# Reviewing a minibinder for a Catellatospora anti-sigma factor antagonist

The surface covered by this 78-residue minibinder was a mostly helical face of an anti-sigma factor antagonist from Catellatospora, with a hydrophobic middle and polar edges. The target sequence may represent one domain of the protein.

Target: MAVADDRVTHTTVVHGDVCRVELVGDIDMAVTEDLAGWLTTAIDTTGCRLLELDLSQTLFLDSTGITALLRVRQYADGRGVGFKCVDPAPFVRRIFDVTGVTPYLT

Starting binder: MESEEELNKKVAREILRRAQKAFRENPNDEDTIEAQGDVAGIVLGFRALEKGDPEGYRAIRKHLEKALELLEKLEEEQ

A model of the two together, with the target as the first chain:
């Protein structure tokens, strides 16, 4: 029996006005709806003024990942909450830079 | 296949520029957000080609077509 290791997990920590969600795993279509749900729930339930998504343990994201992150930003914006991705791995950082979304997500 | 690849890159750069401009002007508009996802798909498609994966051509064409459709809609609304 093969073991499926591609699941994404997350940990949420609130410190002051900042809610930080650490993501472990890669972002693809199978995960993006769950990810959006985790992040919007954090915005709704923690009272934070800034939501930080820690991407230091995420090595890859695809086009659905970019769309999902921008929609989370849109959601946060509508509620007056800042949103940014912190510590993106080199590949993710490069994708942010080349697509021109870095000023909006970091 | 060099000339087709070069044409795809030129078209892709134009679409990327238009999508990025539209997004900067309206970053909360659903269509501009979706077009930025297609920009990422185009970028990833070119990365696949650099690694020798010919499926990159299909990804690029798919996302170019979707991005262009969104851009035409957005530009008509202006």
């Amino acid at each position: 029996m093969a073991v499926a290791d591609d699941r994404v997990t997350h940990t949420t920590v609130v410190h002051g006005d900042v809610c930080r969600v650490e993501l472990v795993g890669d972002i693809d279509m199978a995960v993006t709806e769950d990810l959006a749900g985790w992040l919007t729930t954090a915005i709704d339930t923690t009272g934070c003024r800034l939501l930080e998504l820690d991407l230091s343990q995420t090595l890859f994201l695809d086009s659905t990942g970019i769309t999902a992150l921008l929609r989370v930003r849109q959601y946060a914006d509508g509620r007056g909450v800042g949103f940014k991705c912190v510590d993106p791995a080199p590949f993710v950082r490069r994708i942010f830079d080349v697509t021109g979304v870095t000023p909006y997500l970091t | 296949m060099e000339s087709e690849e070069e044409l795809n890159k030129k078209v892709a750069r134009e679409i990327l520029r238009r999508a990025q401009k539209a997004f900067r002007e309206n970053p909360n508009d659903e269509d501009t957000i979706e077009a930025q996802g297609d920009v990422a798909g185009i970028v990833l498609g070119f990365r696949a080609l650099e690694k020798g994966d010919p499926e990159g051509y299909r990804a690029i064409r798919k996302h170019l077509e979707k991005a262009l459709e969104l851009l035409e809609k957005l530009e008509e609304e202006q």

On the target, I66, L70, F91, I95, V98, V101 and Y104 supplied nonpolar surface alongside T99. R71, R73, Q74 and D77 formed one polar edge, while D62 and R94 lay toward the other end. The binder met this face with two helices and their connecting loop. Below, residues numbered 60 or higher are the target's, and lower numbers are the binder's.

All structures and binding effects here were computed, not measured, and could be mistaken. Each candidate was made from the working design, the best so far, and compared with it.

## R24->Y and N28->H

This candidate modeled R24->Y with N28->H, and the pair appeared to impair binding severely. In the binder's loop, N28 had hydrogen-bonded to the target's R73 and D77. Histidine kept a backbone hydrogen bond to Q74 but lost those two links, suggesting that its ring was a poor substitute for the amide. Position 24, in the first helix, only grazed Y104 with either side chain. The starting binder remained the working design.

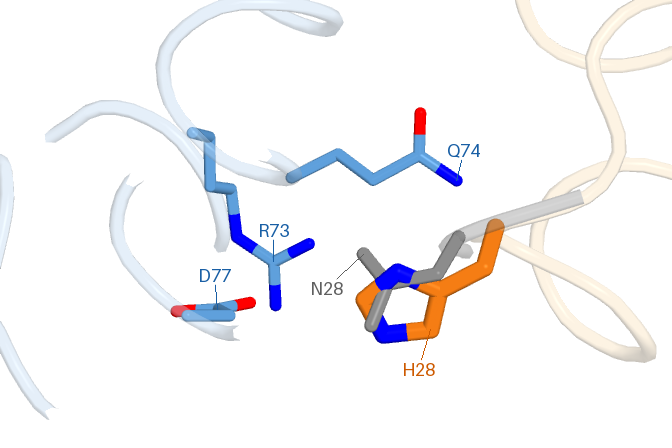
N28->H near the target's R73, Q74 and D77, with the old side chain gray, the new one orange and target residues blue. Here and below, any dashes link polar atoms that lie close in one sampled model; the text goes by what most predictions agree on, which may be fewer bonds.

## I33->F and L44->M

Next to the working design, the I33->F, L44->M candidate was predicted to bind much worse. Both positions lay in the second helix. F33 retained the target's L70 and Q74 and added R71 and a backbone hydrogen bond to T67. M44, however, left F91 and I95 for F60, keeping D62. Lost hydrophobic packing may have mattered, as may the hydrogen bonds that binder Q20 and N28 lost to T99 and D77.

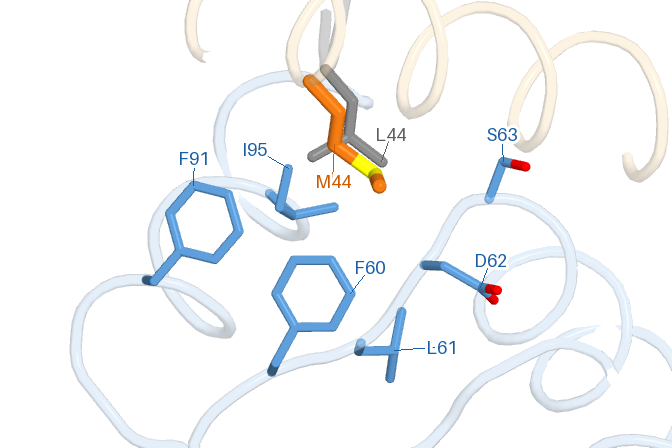
L44->M among the target's F60, D62, F91 and I95.

## R24->Y and N28->S

The R24->Y, N28->S candidate, set against the working design, was a far weaker binder in the model. Serine kept only the backbone hydrogen bond to Q74, perhaps being too short to reach R73 and D77. Binder Q20 also lost its hydrogen bonds to the backbone of V98 and T99. Since both candidates that replaced N28 so far also carried Y24, neither isolated the loop's contribution.

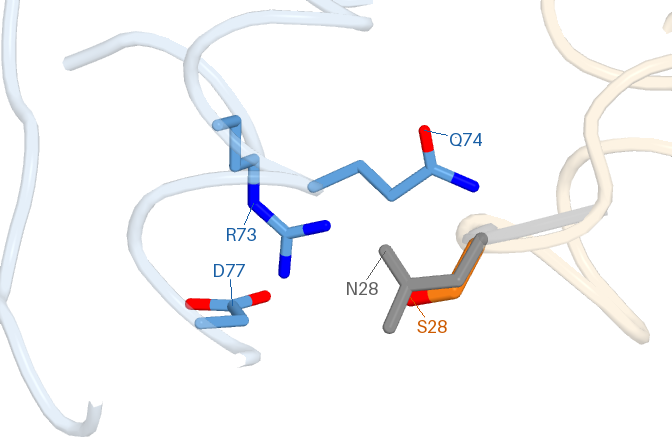
N28->S beside the target's R73, Q74 and D77.

## I33->E and V43->A

With I33->E and V43->A on the binder, predicted binding fell sharply, and the complex could not be placed reliably. I33 had rested against the target's L70 and Q74, and V43 against V98. Putting a charge beside a leucine while shrinking another hydrophobic contact plausibly undermined the second helix's fit, but there were no dependable new contacts to confirm this.

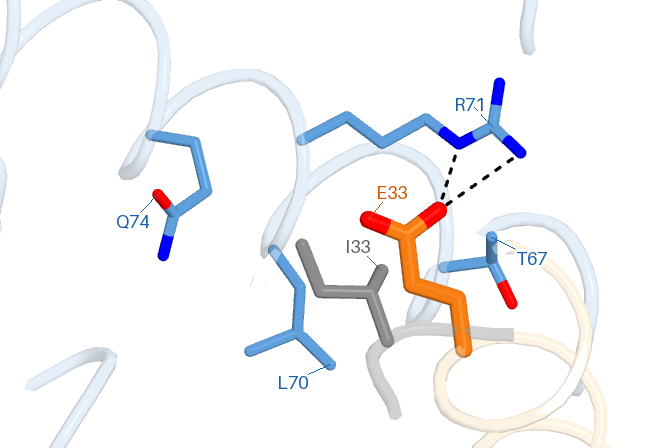
I33->E with the target's T67, L70, R71 and Q74.

## V43->T and L44->F

Against the target, V43->T with L44->F made for a much worse predicted binder. Threonine still touched V98, though it brought a hydroxyl to a nonpolar contact. F44 kept D62 and I95 and reached L61 and S63, but no longer met F91. The larger ring may have suited this recess less well than leucine.

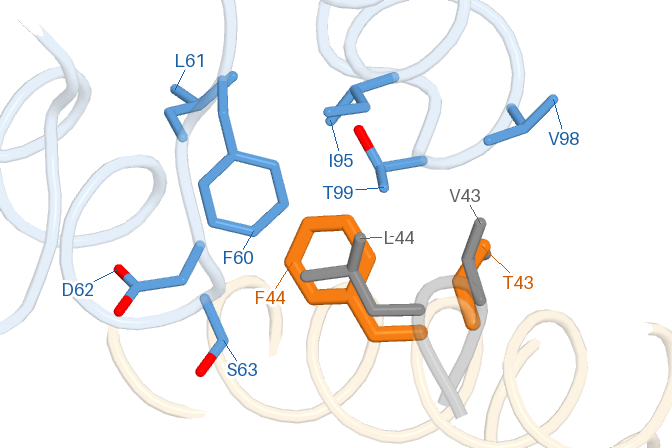
V43->T and L44->F near the target's L61, D62, S63, I95 and V98.

## E30->K and A40->T

The E30->K, A40->T candidate was predicted to bind less strongly. E30, early in the second helix, had formed a salt bridge with the target's R71 and a hydrogen bond to Q74. Lysine lost both and brought a like charge near the arginine, a reasonable explanation for the decline. T40 preserved alanine's contacts with S63 and I66 and added D62, with no separable effect.

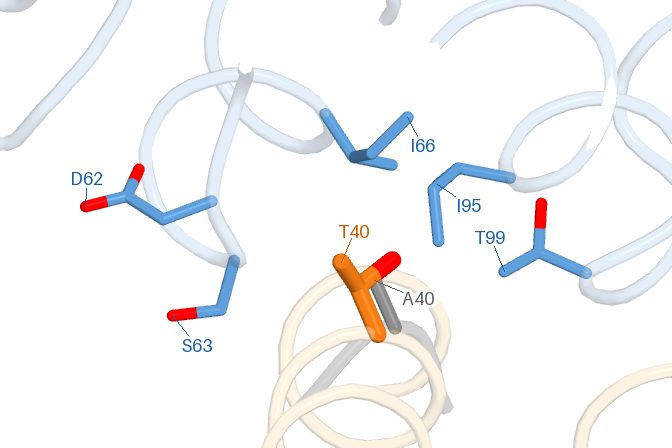
A40->T against the target's D62, S63 and I66.

## R24->E and L44->A

Here the model contained R24->E and L44->A, which appeared to impair binding greatly and left the binder's placement uncertain. Alanine lacked the reach that had let L44 meet the target's D62, F91 and I95. R24 had hardly touched the target, but reversing its charge could have affected the binder's own stability.

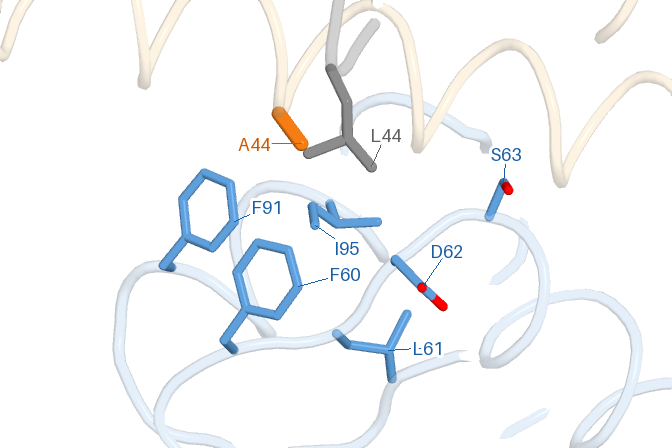
L44->A near the target's D62, F91 and I95.

## I33->L and L44->I

Compared with the working design, the I33->L, L44->I candidate bound much worse in the prediction. L33 kept L70, exchanged Q74 for R71 and made a backbone hydrogen bond to T67. I44 retained all of leucine's partners and added F60, so these local contacts did not readily explain the drop. Elsewhere, the Q20–T99 and N28–D77 hydrogen bonds disappeared, hinting that a change in branching alone could shift the interface.

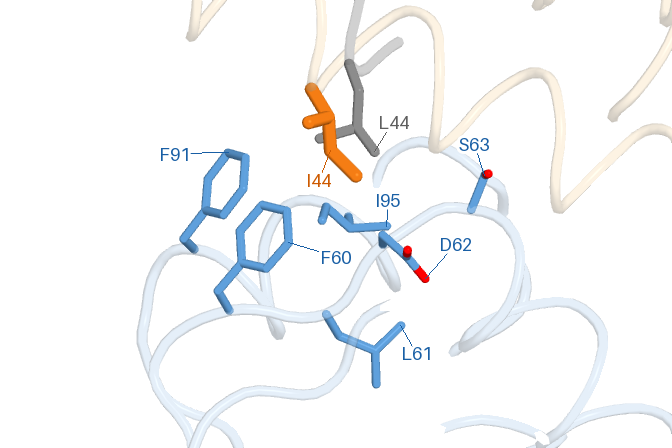
L44->I among the target's F60, D62, F91 and I95.

## L44->A and R47->Y

Set against the working design, the L44->A, R47->Y candidate was expected to be a much weaker binder. A44 merely brushed F60 and F91, and the Q20–T99 and N28–D77 hydrogen bonds were again absent. Y47 kept the contact with F91 and removed a positive charge near the target's R94. Any relief that offered was apparently outweighed by the lost packing and hydrogen bonds.

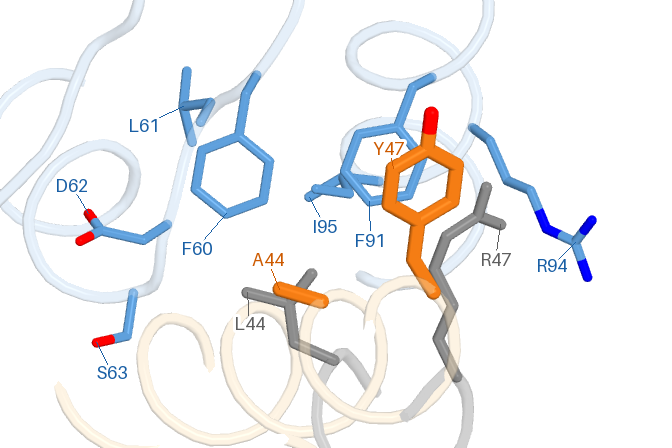
L44->A and R47->Y near the target's F60, F91, R94 and I95.

## F23->L and E30->D

With F23->L and E30->D, predicted binding went up relative to the working design. D30 kept the salt bridge to R71 and the hydrogen bond to Q74, and added a backbone hydrogen bond to R71. In the first helix, L23 stayed against Y104 but gave up L70. Binder L16 now met T99, and Q20 met G100 while losing its hydrogen bond to V98.

The smaller side chains may have let the binder settle more comfortably, though neither could be credited alone. Both swaps were carried forward into the new working design.

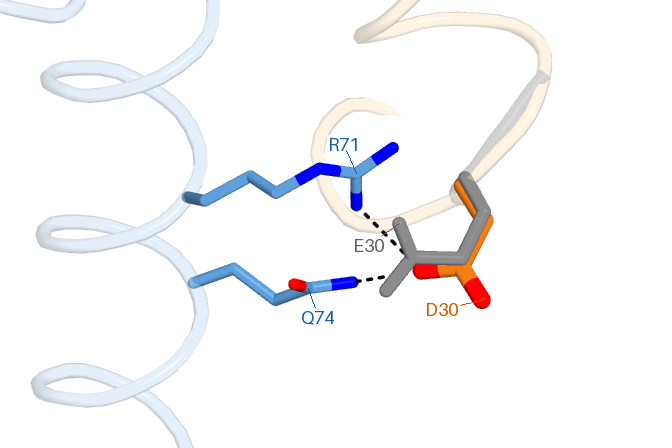
E30->D beside the target's R71 and Q74.

## L23->I and N28->I

L23->I with N28->I made for a far worse binder in the model, with no trustworthy arrangement on the target. Isoleucine at 28 could not supply the side-chain hydrogen bond that asparagine had made to D77, and was probably ill suited to this polar edge. Branching close to the backbone at 23 may also have disturbed the contact with Y104.

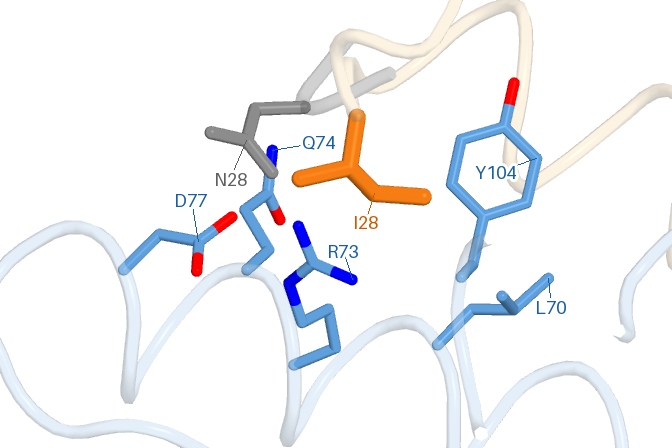
N28->I near the target's R73, Q74, D77 and Y104.

## N28->H and D30->I

The N28->H, D30->I candidate was expected to bind far less strongly, and its position on the target was unresolved. N28 and D30 had together engaged R71, Q74 and D77. Isoleucine removed the charge that paired with R71, while histidine changed the loop's hydrogen-bonding geometry, so the polar edge likely lost support from both sides.

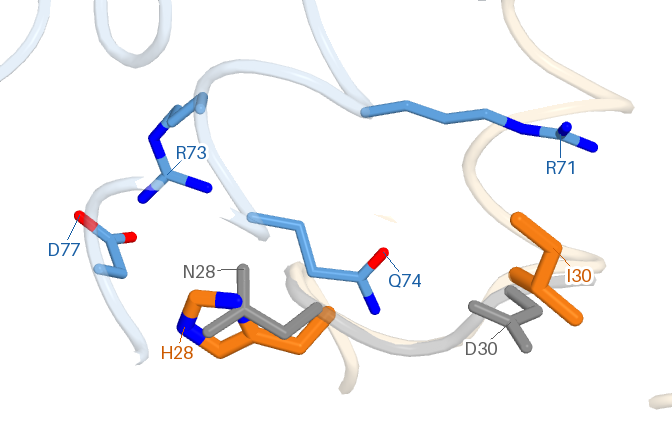
N28->H and D30->I facing the target's R71, R73, Q74 and D77.

## P27->L and A40->N

The swaps modeled in this case were P27->L and A40->N, and they appeared to weaken binding heavily. No reliable complex emerged. P27 had lain against the target's Y104, and its ring may also have held the loop in shape for N28. Asparagine added bulk and polarity where A40 had sat close to S63 and I66.

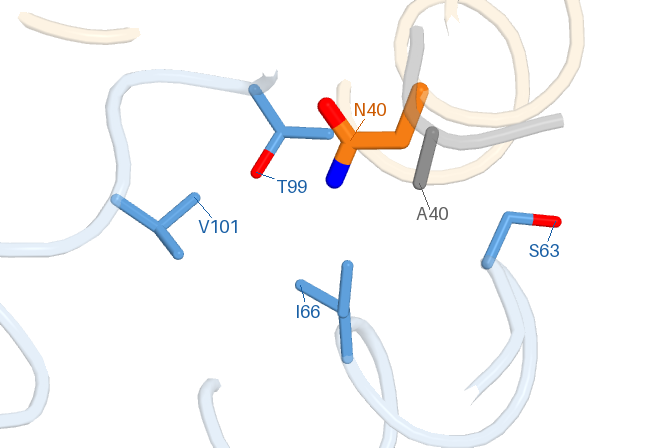
A40->N near the target's S63, I66, T99 and V101.

## L16->K and V43->G

Beside the working design, the L16->K, V43->G candidate was predicted to bind far worse. In the first helix, K16 traded leucine's contact with T99 for a hydrogen bond to the backbone of V98. G43 lost valine's contact with V98 and found no stable replacement. The new hydrogen bond seemed insufficient to offset the lost nonpolar contacts, and glycine may also have loosened the second helix.

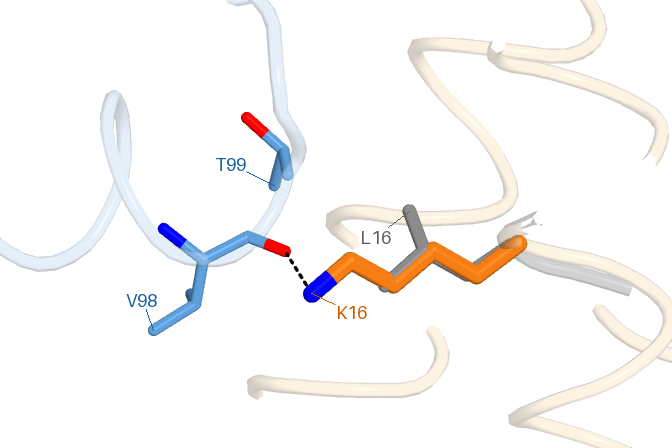
L16->K beside the target's V98 and T99.

## A40->N and R47->M

The A40->N, R47->M candidate was a weaker computed binder than the working design. N40 kept S63 and I66 and added T99, while M47 extended from F91 to R94 and I95. These extra contacts did not explain the decline, although confining a polar amide beside I66 could have been costly. The loss was milder than when N40 accompanied P27->L, suggesting that the loop swap had hurt, that M47 helped, or both.

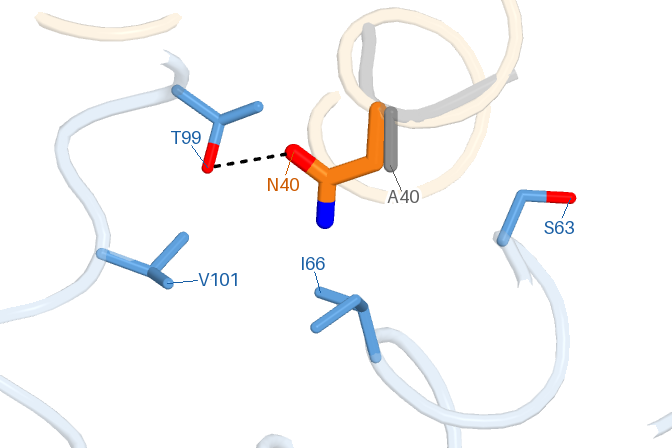
A40->N against the target's S63, I66 and T99.

## Q20->F and A40->Y

Q20->F and A40->Y on the binder sent predicted binding steeply down, without a dependable docking position. Q20, in the first helix, had hydrogen-bonded to the target's T99 backbone, which a phenylalanine side chain could not do. Tyrosine probably crowded the space beside S63 and I66 that had accommodated alanine's methyl group.

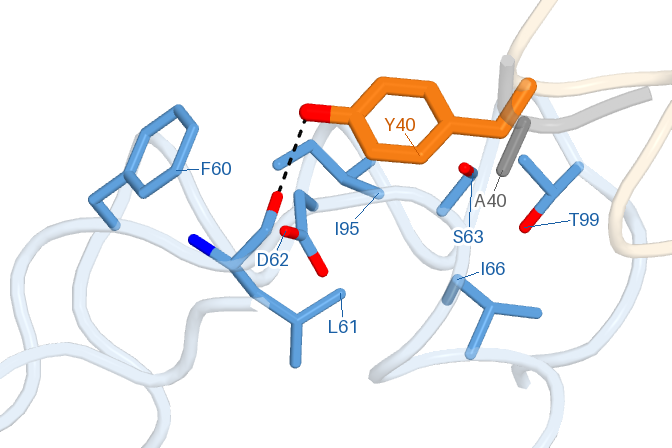
A40->Y near the target's D62, S63, I66 and I95.

## R24->V and A40->I

Against the target, R24->V with A40->I made for a much poorer predicted binder whose placement was again unclear. Isoleucine matched I66 in chemistry, so excess size at 40 was a more plausible problem than polarity. R24 had only skimmed Y104, but valine is less favorable in a helix and could have contributed indirectly.

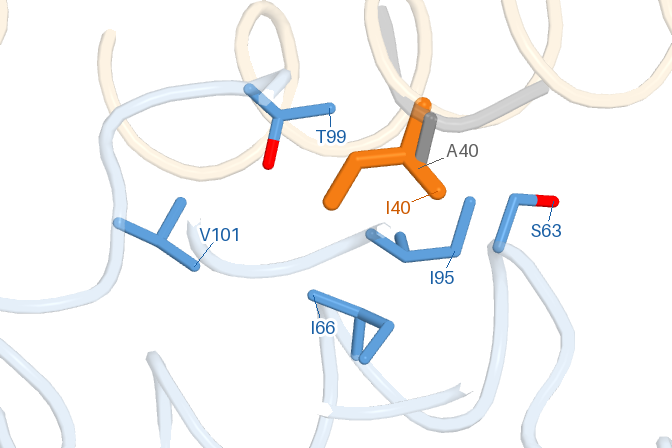
A40->I near the target's S63, I66, I95 and T99.

## L23->Y and I33->V

The L23->Y, I33->V candidate was computed to bind much less strongly. Y23 still met Y104, and the shorter V33 kept L70 and R71 but lost Q74. Binder L16 also lost T99. A larger ring may have held the first helix away while valine filled its site less fully, although the contact changes were modest for so large a drop.

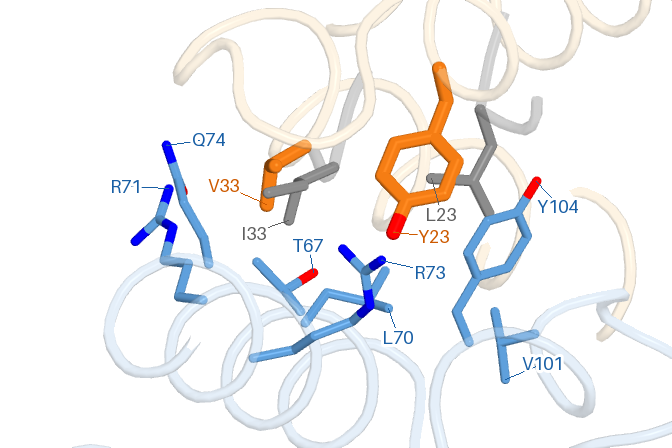
L23->Y and I33->V near the target's L70, R71, Q74 and Y104.

## Q36->M and R47->D

What was modeled here was Q36->M with R47->D, and it appeared to enhance binding. Midway along the second helix, M36 kept L70 and lay against T99, giving up glutamine's hydrogen bond to the T99 backbone and its contact with V101. Binder V43 also gained T99. D47 retained F91 and formed a salt bridge with the target's R94.

Methionine plausibly suited the nonpolar middle, and aspartate complemented a positive charge, but their separate contributions were unknown. Both swaps entered the working design.

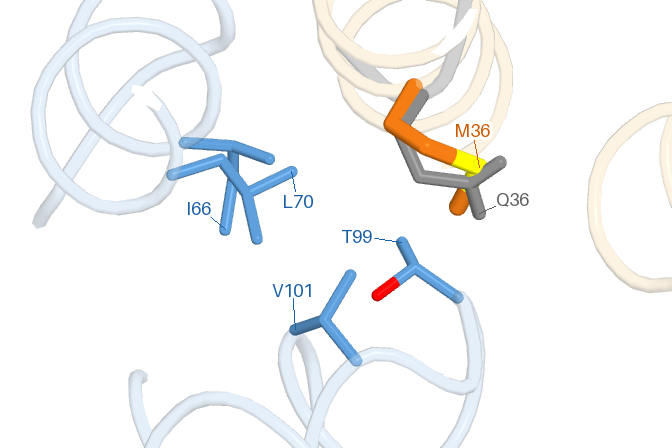
Q36->M among the target's I66, L70, T99 and V101.

## The resulting design

The best design carried F23->L, E30->D, Q36->M and R47->D. It was predicted to bind far better than the starting binder, with a confidently modeled interface.

Final binder: MESEEELNKKVAREILRRAQKALRENPNDDDTIEAMGDVAGIVLGFDALEKGDPEGYRAIRKHLEKALELLEKLEEEQ

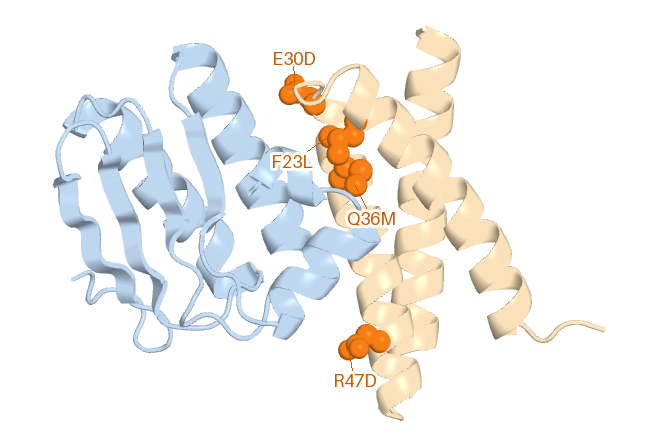
The whole final complex, with the target pale blue, the binder pale orange and side chains that differ from the start as orange spheres.

## What this target wanted from a binder

Because every candidate carried paired swaps, preferences at single positions remained inferences. Across the middle, the predictions favored closely fitted nonpolar side chains on the binder's second helix: I33 and M36 over the target's L70, a small A40 against S63 and I66, V43 on V98 and T99, and L44 against F91 and I95. On the first helix, they favored L16 on T99, a hydrogen-bonding Q20 at the T99 backbone, and L23 on Y104, joined there by the loop's P27.

At the edges, the predictions favored complementary polar groups. The binder's N28 bonded to the target's R73, Q74 and D77. Acidic D30 paired with R71, as did the unchanged E34 in the final model, and D47 paired with R94.

The changes to avoid, on these predictions, were enlarging position 40, shrinking or adding polarity to 33 and 43, replacing N28, and removing the acid at 30. Positive charges opposite the target's R71 or R94 also looked unfavorable. Even conservative replacements at 33 and 44 appeared only in candidates predicted to be much weaker, as did every replacement of R24 despite its marginal contact with the target.